# Side-chain swaps in a minibinder against an outer membrane β-barrel protein

The target was an outer membrane protein β-barrel domain-containing protein from Alphaproteobacteria, possibly represented here by a single domain.

Target sequence: MTRHAFAALAVSSAALALASTAQAQDGRFAVGAQVGTPGAGVQAQFALTDTVVLRGSYDMLRYDRDDTYDDVDYSAELEFNSPGAFIDLHPTGNALFVSAGAFFGDRSVNLDATPTGDTQIGSQTFTPAQIGNLTGTIELESTAPFVGIGFDNTFTTAGRWGFRLLAGAAFGDEPQVDLNASGGTLSNDPTFQQRLAEEEAQIQEDANDYDVLPVVQLGLNYRF

Starting binder, 86 residues: DEEYTEEELEEILKKKFKLIKKAAKIFIINYKEYKKEKKKIKKEYKKKGGGGNKKEYKAKIKAARMNFTIKILLNYLYLAYVLDNL

Computed backbone of the complex, before any changes:
């Protein structure tokens, strides 16, 4: 069982345990499903007070793409697993709420590229034979604090079904970019490695501009 | 079981929104400080020519983010407490 599957089972097990105790408390516990920019997922909510709702979630997004662009063959793999914990405040006691919390989880992008033409790496141009195969890894292993606003009538409607809409921002980590080359005639050459470090640093600087992640989610909840 | 006049309810709502605005201002201050700390860490890493310890760089960035997250949580928990007791 992978670490992500274990975390998903742990969150799911906690939700089931809370559901069992919430049945004794009538109407204070809910579970639901959601889709949005963090992916598709599940959540559990507990109405601590008329104003305060605690929320735990797990969202998953996986995307694989192979493509050829501008004489380079690409293979990209995205794997996002985003458990989260939030406090939703309903200041007027209706469906409107403000939210703060955090997403936790491992997010990675793996990129393989095989140049078929001369390619600039850092300040110098190299041939495909000199470069070989380029690999890039972008890792986000950290807490992403979140703030948002939304509508959630799960605990304010008379029925057991609630609808949820959330919009906000997660403040992601600076992506950690690692760039490597192998199988080329210069892949172990010190000058080539310096040019590769230059390219990695430029990609890292460009990636740092993507540290605010929009979050938009739609969900359907069942209140016990 | 609330026996408030319309004037009393309006005043309570004004207080609640004023508290939310204060929490938002505190969040913005904390976000600006977090950005400054990240820039400082990045500048130190670049000064070593990227040949510094990548693991140490990652650890410092993670620590700055955790500190920011804790500040968000504390600010928001205080907001939650005060809103619930109005």
């Amino acid at each position: 069982m992978t670490r992500h599957a274990f975390a998903a089972l742990a969150v799911s097990s906690a939700a089931l345990a809370l559901a069992s105790t919430a049945q004794a408390q009538d109407g204070r516990f809910a579970v639901g499903a959601q889709v949005g920019t963090p992916g598709a997922g599940v959540q559990a909510q507990f109405a601590l007070t008329d104003t305060v709702v605690l929320r735990g979630s797990y969202d998953m997004l996986r995307y694989d793409r192979d493509d050829t662009y501008d004489d380079v063959d690409y293979s990209a793999e995205l794997e996002f697993n985003s458990p989260g914990a939030f406090i939703d405040l309903h200041p007027t006691g209706n469906a409107l709420f403000v939210s703060a919390g955090a997403f936790f989880g491992d997010r990675s992008v793996n990129l393989d590229a095989t140049p078929t033409g001369d390619t600039q790496i850092g300040s110098q141009t190299f041939t495909p034979a000199q470069i070989g195969n380029l690999t890039g890894t972008i890792e986000l292993e950290s807490t992403a604090p979140f703030v948002g606003i939304g509508f959630d009538n799960t605990f304010t409607t008379a029925g057991r079904w609630g609808f949820r809409l959330l919009a906000g921002a997660a403040f992601g980590d600076e992506p950690q970019v690692d760039l490597n080359a192998s199988g080329g005639t210069l892949s172990n050459d010190p000058t080539f490695q310096q040019r590769l470090a230059e390219e990695e640093a430029q990609i890292q600087e460009d990636a740092n501009d993507y540290d605010v992640l929009p979050v938009v989610q739609l969900g359907l909840n069942y209140r016990f | 079981d609330e026996e408030y006049t319309e004037e009393e309810l309006e005043e309570i709502l004004k207080k609640k929104f004023k508290l939310i605005k204060k929490a938002a201002k505190i969040f913005i201050i904390n976000y600006k400080e977090y950005k400054k700390e990240k820039k400082k860490i990045k500048k130190e890493y670049k000064k070593k020519g990227g040949g510094g310890n990548k693991k140490e760089y990652k650890a410092k960035i993670k620590a700055a983010r955790m500190n920011f997250t804790i500040k968000i949580l504390l600010n928001y928990l205080y907001l939650a407490y005060v809103l619930d007791n109005l």

The site combined hydrophobic strand residues (I87, L89, V98, V147, F171), a loop around P91, and acidic residues in loops and a helix (D173, E174, D211, E205). The binder met it with two helices. All structures and binding effects described here were computed, not measured. Swaps refer to binder positions, and each round was built on and compared with the running best.

## Round 1: G51Q/K58R/I61L

Grafting G51Q/K58R/I61L onto the starting design improved its predicted grip, and all three swaps were kept. On binder helix 2, R58 packed against target Q176 as lysine had, while L61 grazed the target's acidic loop much as isoleucine had. Binder loop position 51 remained without steady contact. Binder R65 newly reached target E141, but no single swap could be credited.

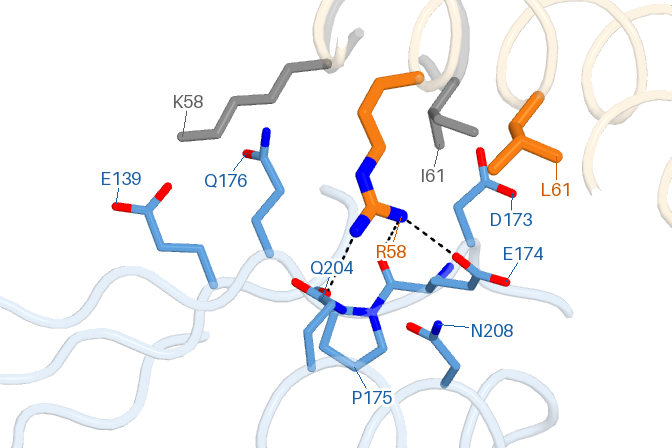
K58R/I61L near target D173, E174 and Q176, with old side chains gray, new ones orange and target residues blue. Dashes in these pictures mark polar contacts in a single prediction; the discussion ignores those that don't recur across predictions.

## Round 2: L61K/L79W

The L61K/L79W variant was dropped, with far weaker predicted binding. Binder K61 gained a salt bridge to target E174, but binder K42 and Y57 lost their bonds to that residue. On helix 2, W79 failed to keep leucine's packing against target L89, perhaps because the indole was too bulky.

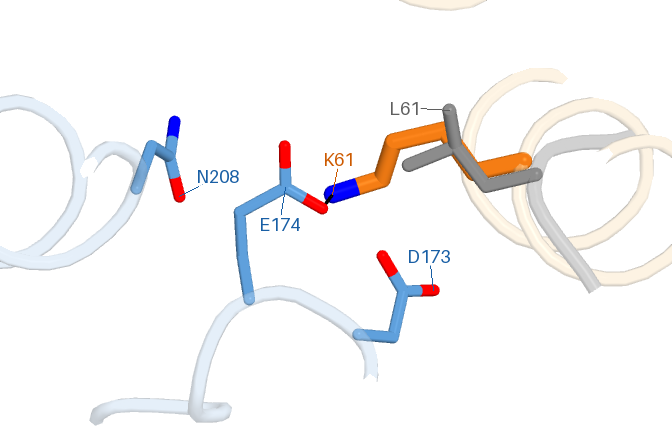
L61K near target D173, E174 and N208.

## Round 3: Y31P/L61Y

Y31P/L61Y was classed as strongly reducing predicted affinity and was discarded. No reliable binding arrangement emerged, so new contacts could not be assessed. Binder Y31 had packed against target F171, and proline, which removes the ring and a backbone hydrogen-bond donor, plausibly disrupted helix 1. Tyrosine at 61 may also have contributed.

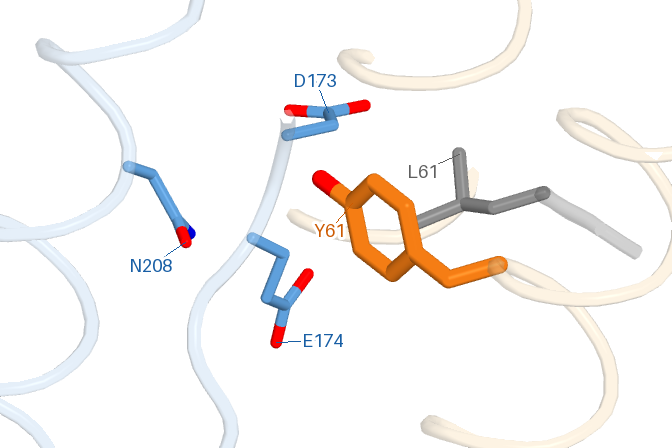
L61Y near target D173, E174 and N208.

## Round 4: F17Y/Y57F

Adding F17Y/Y57F tightened the modelled grip, giving a new running best. Binder position 17, on helix 1, made no steady contact with either ring. On helix 2, F57 lacked the hydroxyl that had bonded to target E174 and only brushed target N208. Binder K38 gained a salt bridge to E174 and binder K42 engaged N208, suggesting that the lysines compensated.

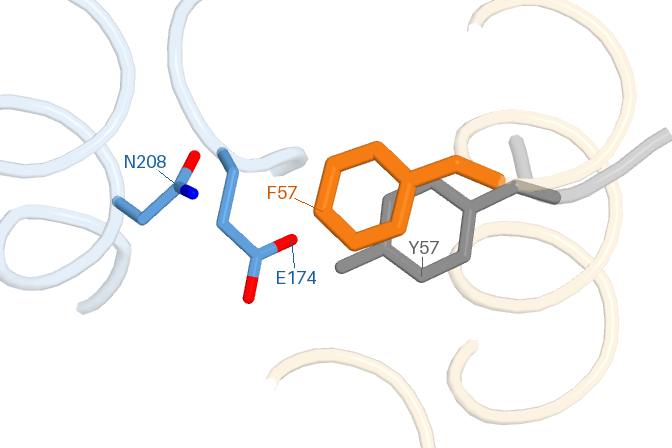
Y57F near target E174 and N208.

## Round 5: K16R/L73F

The K16R/L73F variant was predicted to bind worse and was dropped. On helix 1, R16 retained lysine's hydrogen bond to the backbone of target P91. On helix 2, F73 reached target G101, where leucine had made no steady contact. Binder R58 exchanged a backbone bond to target E174 for a bond to target Q176. These changes did not clearly explain the decline.

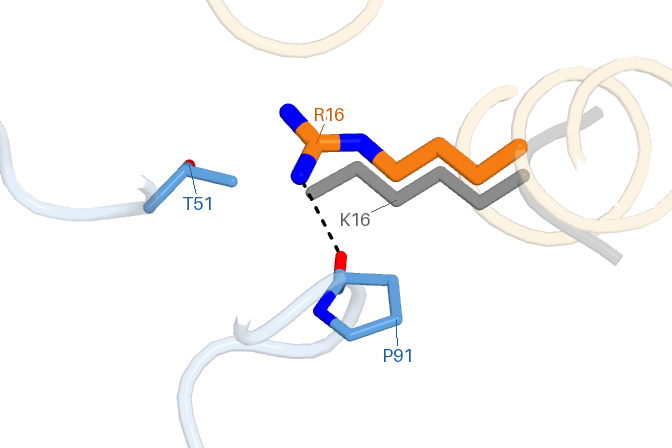
K16R near target T51 and P91.

## Round 6: K46R/L77I

K46R/L77I fell in the affinity-reducing class of predictions and was not kept. On helix 1, R46 preserved the salt bridge to target E205 but lost lysine's packing against it. On helix 2, I77 gave up leucine's marginal contact with target I87, and binder R58 lost its backbone bond to target E174. These small losses may have added up.

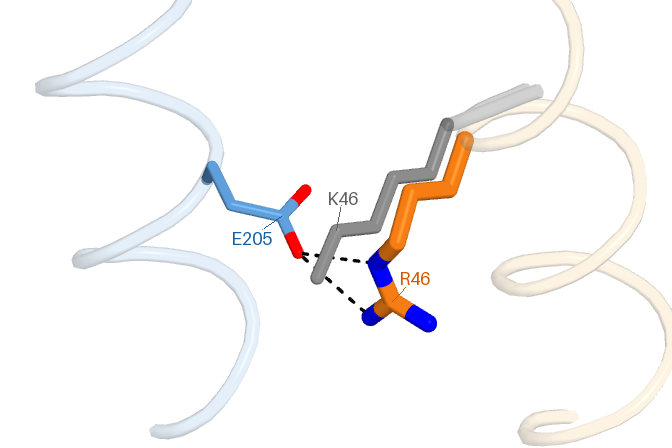
K46R beside target E205.

## Round 7: I20V/I26Q

Grafting I20V/I26Q onto the running best left its predicted grip about the same, and the pair was set aside. Valine packed against target P91 as isoleucine had, suggesting that a smaller branched side chain sufficed. Binder position 26, also on helix 1, stayed out of steady contact.

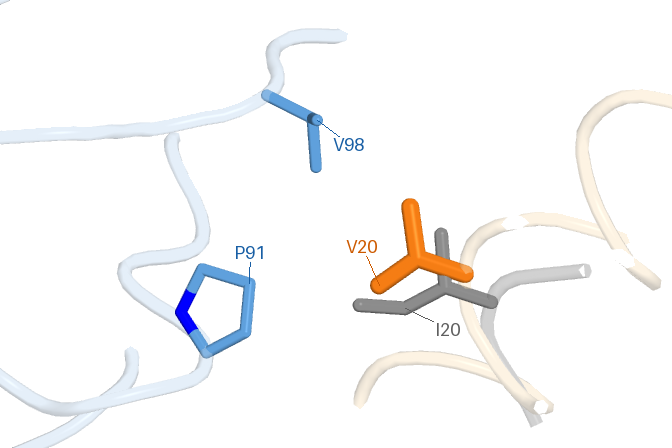
I20V near target P91 and V98.

## Round 8: L13K/D84E

The L13K/D84E variant was a keeper, with better predicted binding. On helix 1, K13 touched target T92 more lightly than leucine had, while binder K16 gained packing against target P91. On helix 2, E84 kept aspartate's hydrogen bond and packing with target T49 but lost target V52. The contacts offered no clear reason for the gain.

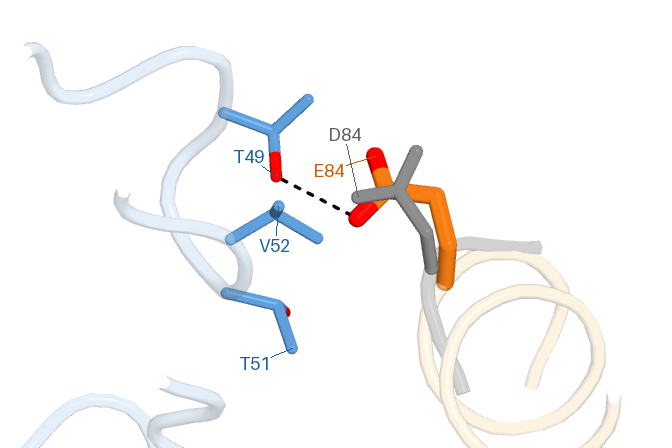
D84E near target T49, T51 and V52.

## Round 9: I20S/K38R

I20S/K38R was classed as lowering computed affinity and was rejected. S20 scarcely reached target P91, and binder K16 also lost its packing there, consistent with that proline needing a nonpolar partner. On helix 1, R38 kept the salt bridge to target D211 but switched from target E174 to D173, so its contribution was uncertain.

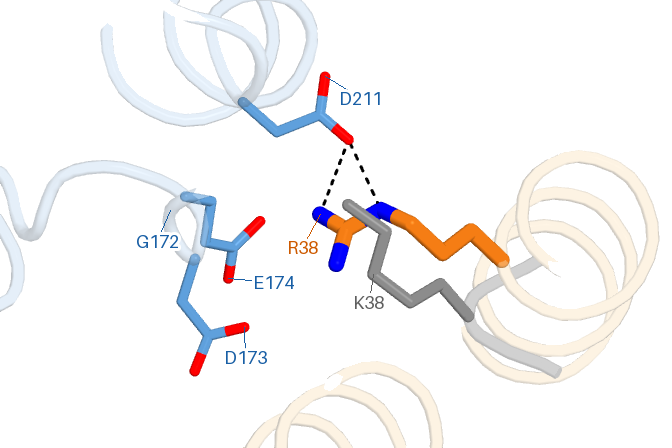
K38R near target D173, E174 and D211.

## Round 10: F27Y/Y76R/L83F

Introducing F27Y/Y76R/L83F greatly loosened the predicted grip, and the running best stood. On helix 1, Y27 kept target V147 but lost target F171. On helix 2, R76 covered the same strand residues as tyrosine but lost backbone bonds to target S99 and A100. Binder F83 added packing on target L89, while binder A80 lost it. Placing a charge and a hydroxyl on this largely nonpolar surface may have been costly.

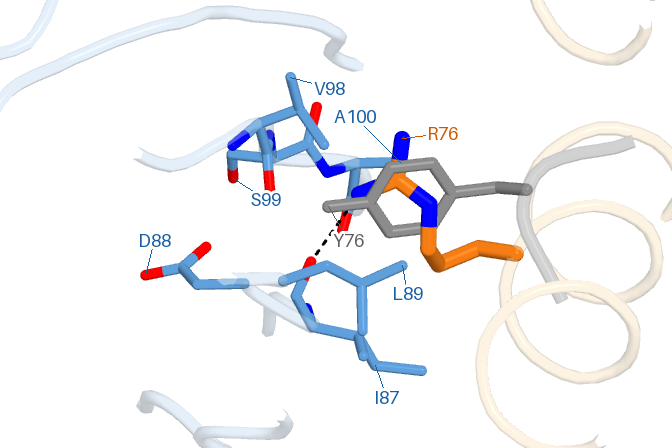
Y76R against target I87, L89, V98, S99 and A100.

## Round 11: R58A/L61D

The R58A/L61D variant bound worse in the model and was dropped. Binder A58 lost arginine's backbone bond to target E174 and most of its contact with target Q176. Binder D61 brought a negative charge close to target D173 and E174, and binder K42 lost its salt bridge to E174. Both truncation and repulsion were plausible causes.

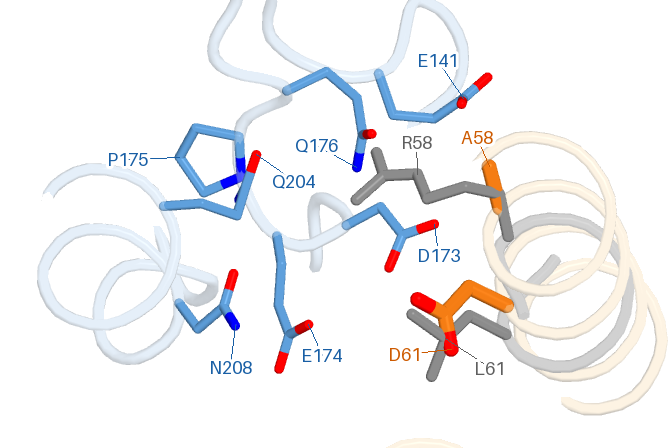
R58A/L61D near target D173, E174 and Q176.

## Round 12: Y76L/E84D

For Y76L/E84D, the prediction was a large loss of affinity, and neither swap was kept. Binder L76 retained most of tyrosine's strand packing but could make none of its hydrogen bonds to the target backbone. The shorter binder D84 lost hold of target T49. The two effects could not be separated.

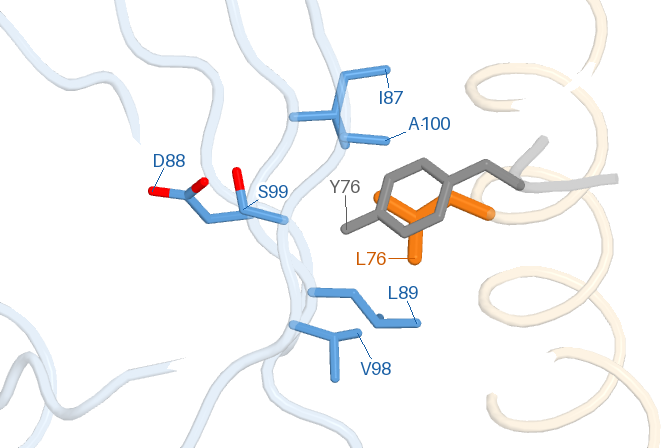
Y76L against target I87, L89, S99 and A100.

## Round 13: I20V/L73F

Grafting I20V/L73F onto the running best improved its predicted grip, and both swaps were carried forward. Binder V20 maintained contact with target P91, while binder K13, K16 and Y17 gained contacts with target T92. Unlike leucine, binder F73 packed against target A100 and G101, whose small size may leave room for a ring. Neither swap had brought a gain in its earlier pairing, so the benefit appeared to depend on context.

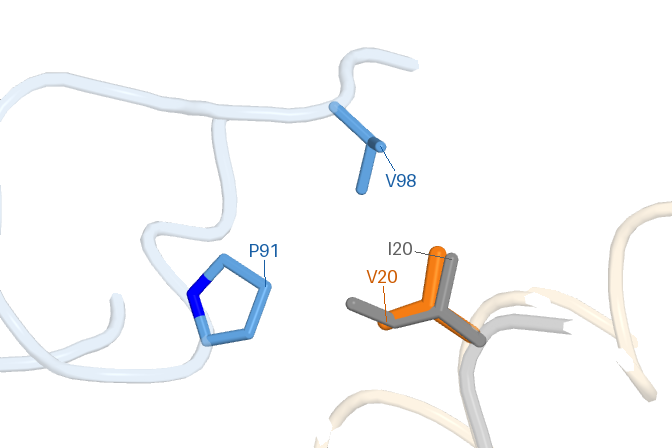
I20V near target P91 and V98.

## Round 14: Y34W/Y76A

The Y34W/Y76A variant showed no clear predicted gain or loss and was not adopted. Binder A76 lost all of tyrosine's backbone bonds and packed only against target I87. On helix 1, W34 packed against target F171 and G172, where tyrosine had merely grazed G172, and binder K35 gained a salt bridge to target D211. These gains may have offset the loss; either way, Y76 was not indispensable here.

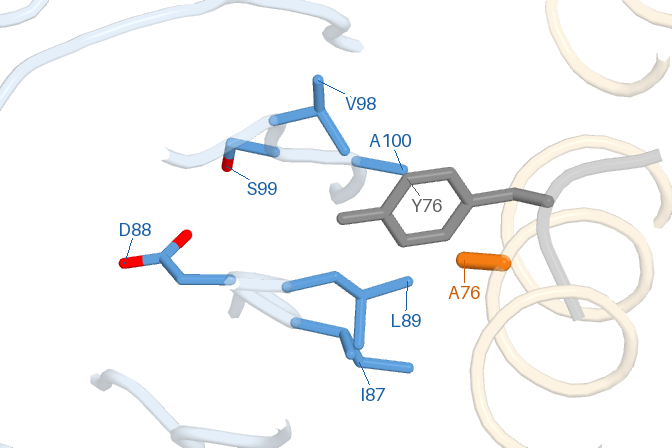
Y76A near target I87, L89, V98 and A100.

## Round 15: Y34W/E84D

Y34W/E84D was classed as affinity-reducing in the model and was discarded. Binder W34 again reached target F171, but binder R65 lost its bond to that residue's backbone. Binder D84 held target T49 while losing target V52. Every pairing so far had favored glutamate over aspartate at 84, though none isolated that swap.

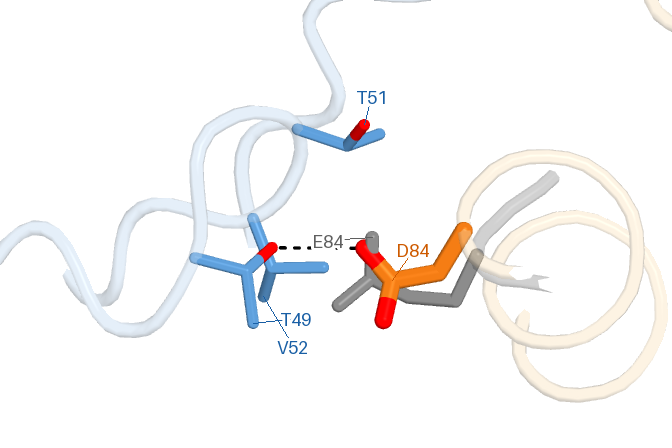
E84D near target T49, T51 and V52.

## Round 16: E2P/K16R

Adding E2P/K16R left the modelled grip essentially unchanged, so the running best was retained. Binder loop position 2 made no steady contact before or after. Binder R16 kept the backbone bond to target P91 but lost lysine's packing against target P91 and T92, at little apparent cost.

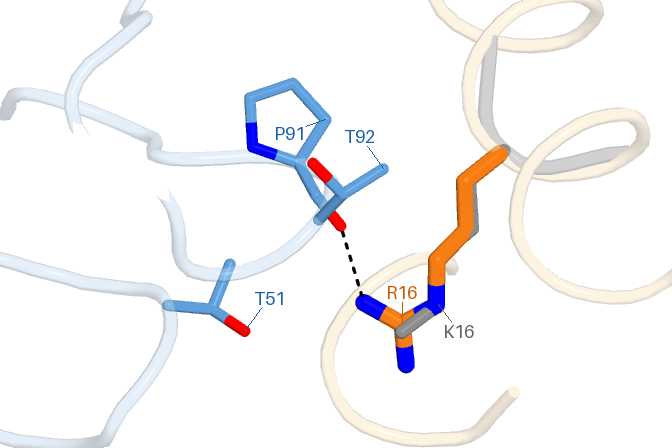
K16R near target P91 and T92.

## Round 17: F57Y/I70E

The F57Y/I70E variant was predicted to bind about as well and was set aside. Binder Y57 regained its hydrogen bond to target E174, while binder K38 lost its salt bridge there, suggesting competition for one carboxylate. Position 70, on binder helix 2, remained without steady contact.

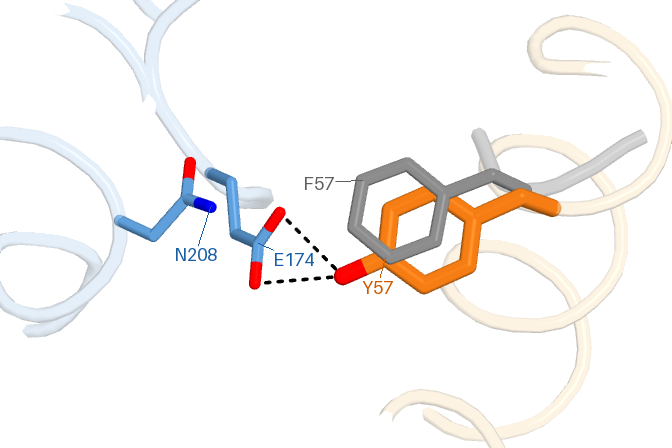
F57Y near target E174 and N208.

## Round 18: K46Y/E84S

K46Y/E84S was classed as neutral for predicted affinity and was not kept. Binder Y46 traded the salt bridge to target E205 for a hydrogen bond to target N208. Binder S84 lost its bond to target T49 and only skimmed target T51 and V52. Neither original contact appeared essential in this combination.

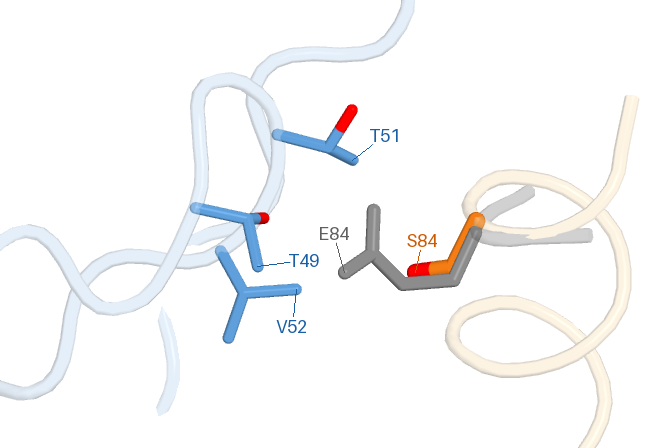
E84S near target T49, T51 and V52.

## Best design and what the target favors

The best design came from round 13 and carried L13K/F17Y/V20 substitutions on helix 1, with V20 replacing isoleucine, together with G51Q/Y57F/K58R/I61L/L73F/D84E. It had a confidently modelled interface and far better predicted binding than the start.

Final sequence: DEEYTEEELEEIKKKKYKLVKKAAKIFIINYKEYKKEKKKIKKEYKKKGGQGNKKEFRAKLKAARMNFTIKIFLNYLYLAYVLENL

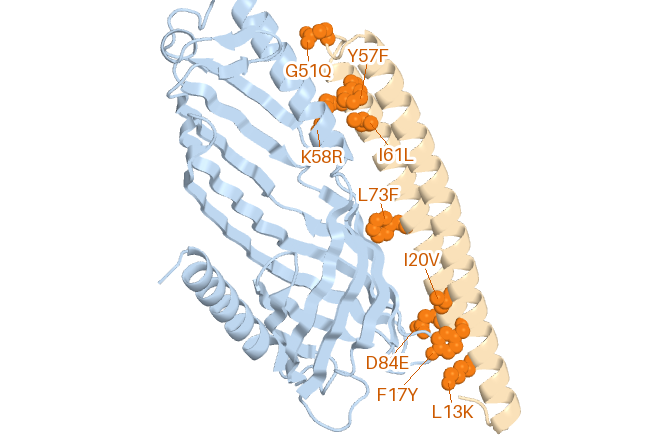
The final complex, with the target pale blue, the binder pale orange and side chains differing from the start shown as orange spheres.

The predictions favored nonpolar and aromatic cover for the target's strands. Binder F27, Y31 and F68 gathered around target F171, binder F73 lay over target A100 and G101, and binder L79, A80 and L83 met target L89. Binder Y76 combined packing with backbone hydrogen bonds, although alanine was tolerated alongside W34. At the target's P91–T92 loop, they favored valine or isoleucine at binder position 20, supported by binder K13, K16 and Y17. Glutamate at binder position 84 suited target T49, with serine tolerated in one pairing.

Along the target's acidic patch (D173, E174, E205, D211), the favored binder residues were lysines at 38, 42 and 46 and arginines at 58 and 65, with leucine rather than another charge at 61.

The predictions disfavored variants with proline at binder position 31, aspartate at 61, serine at 20, tryptophan at 79, or arginine or leucine at 76. Because swaps were always tested in combination, these position-level preferences remain inferences.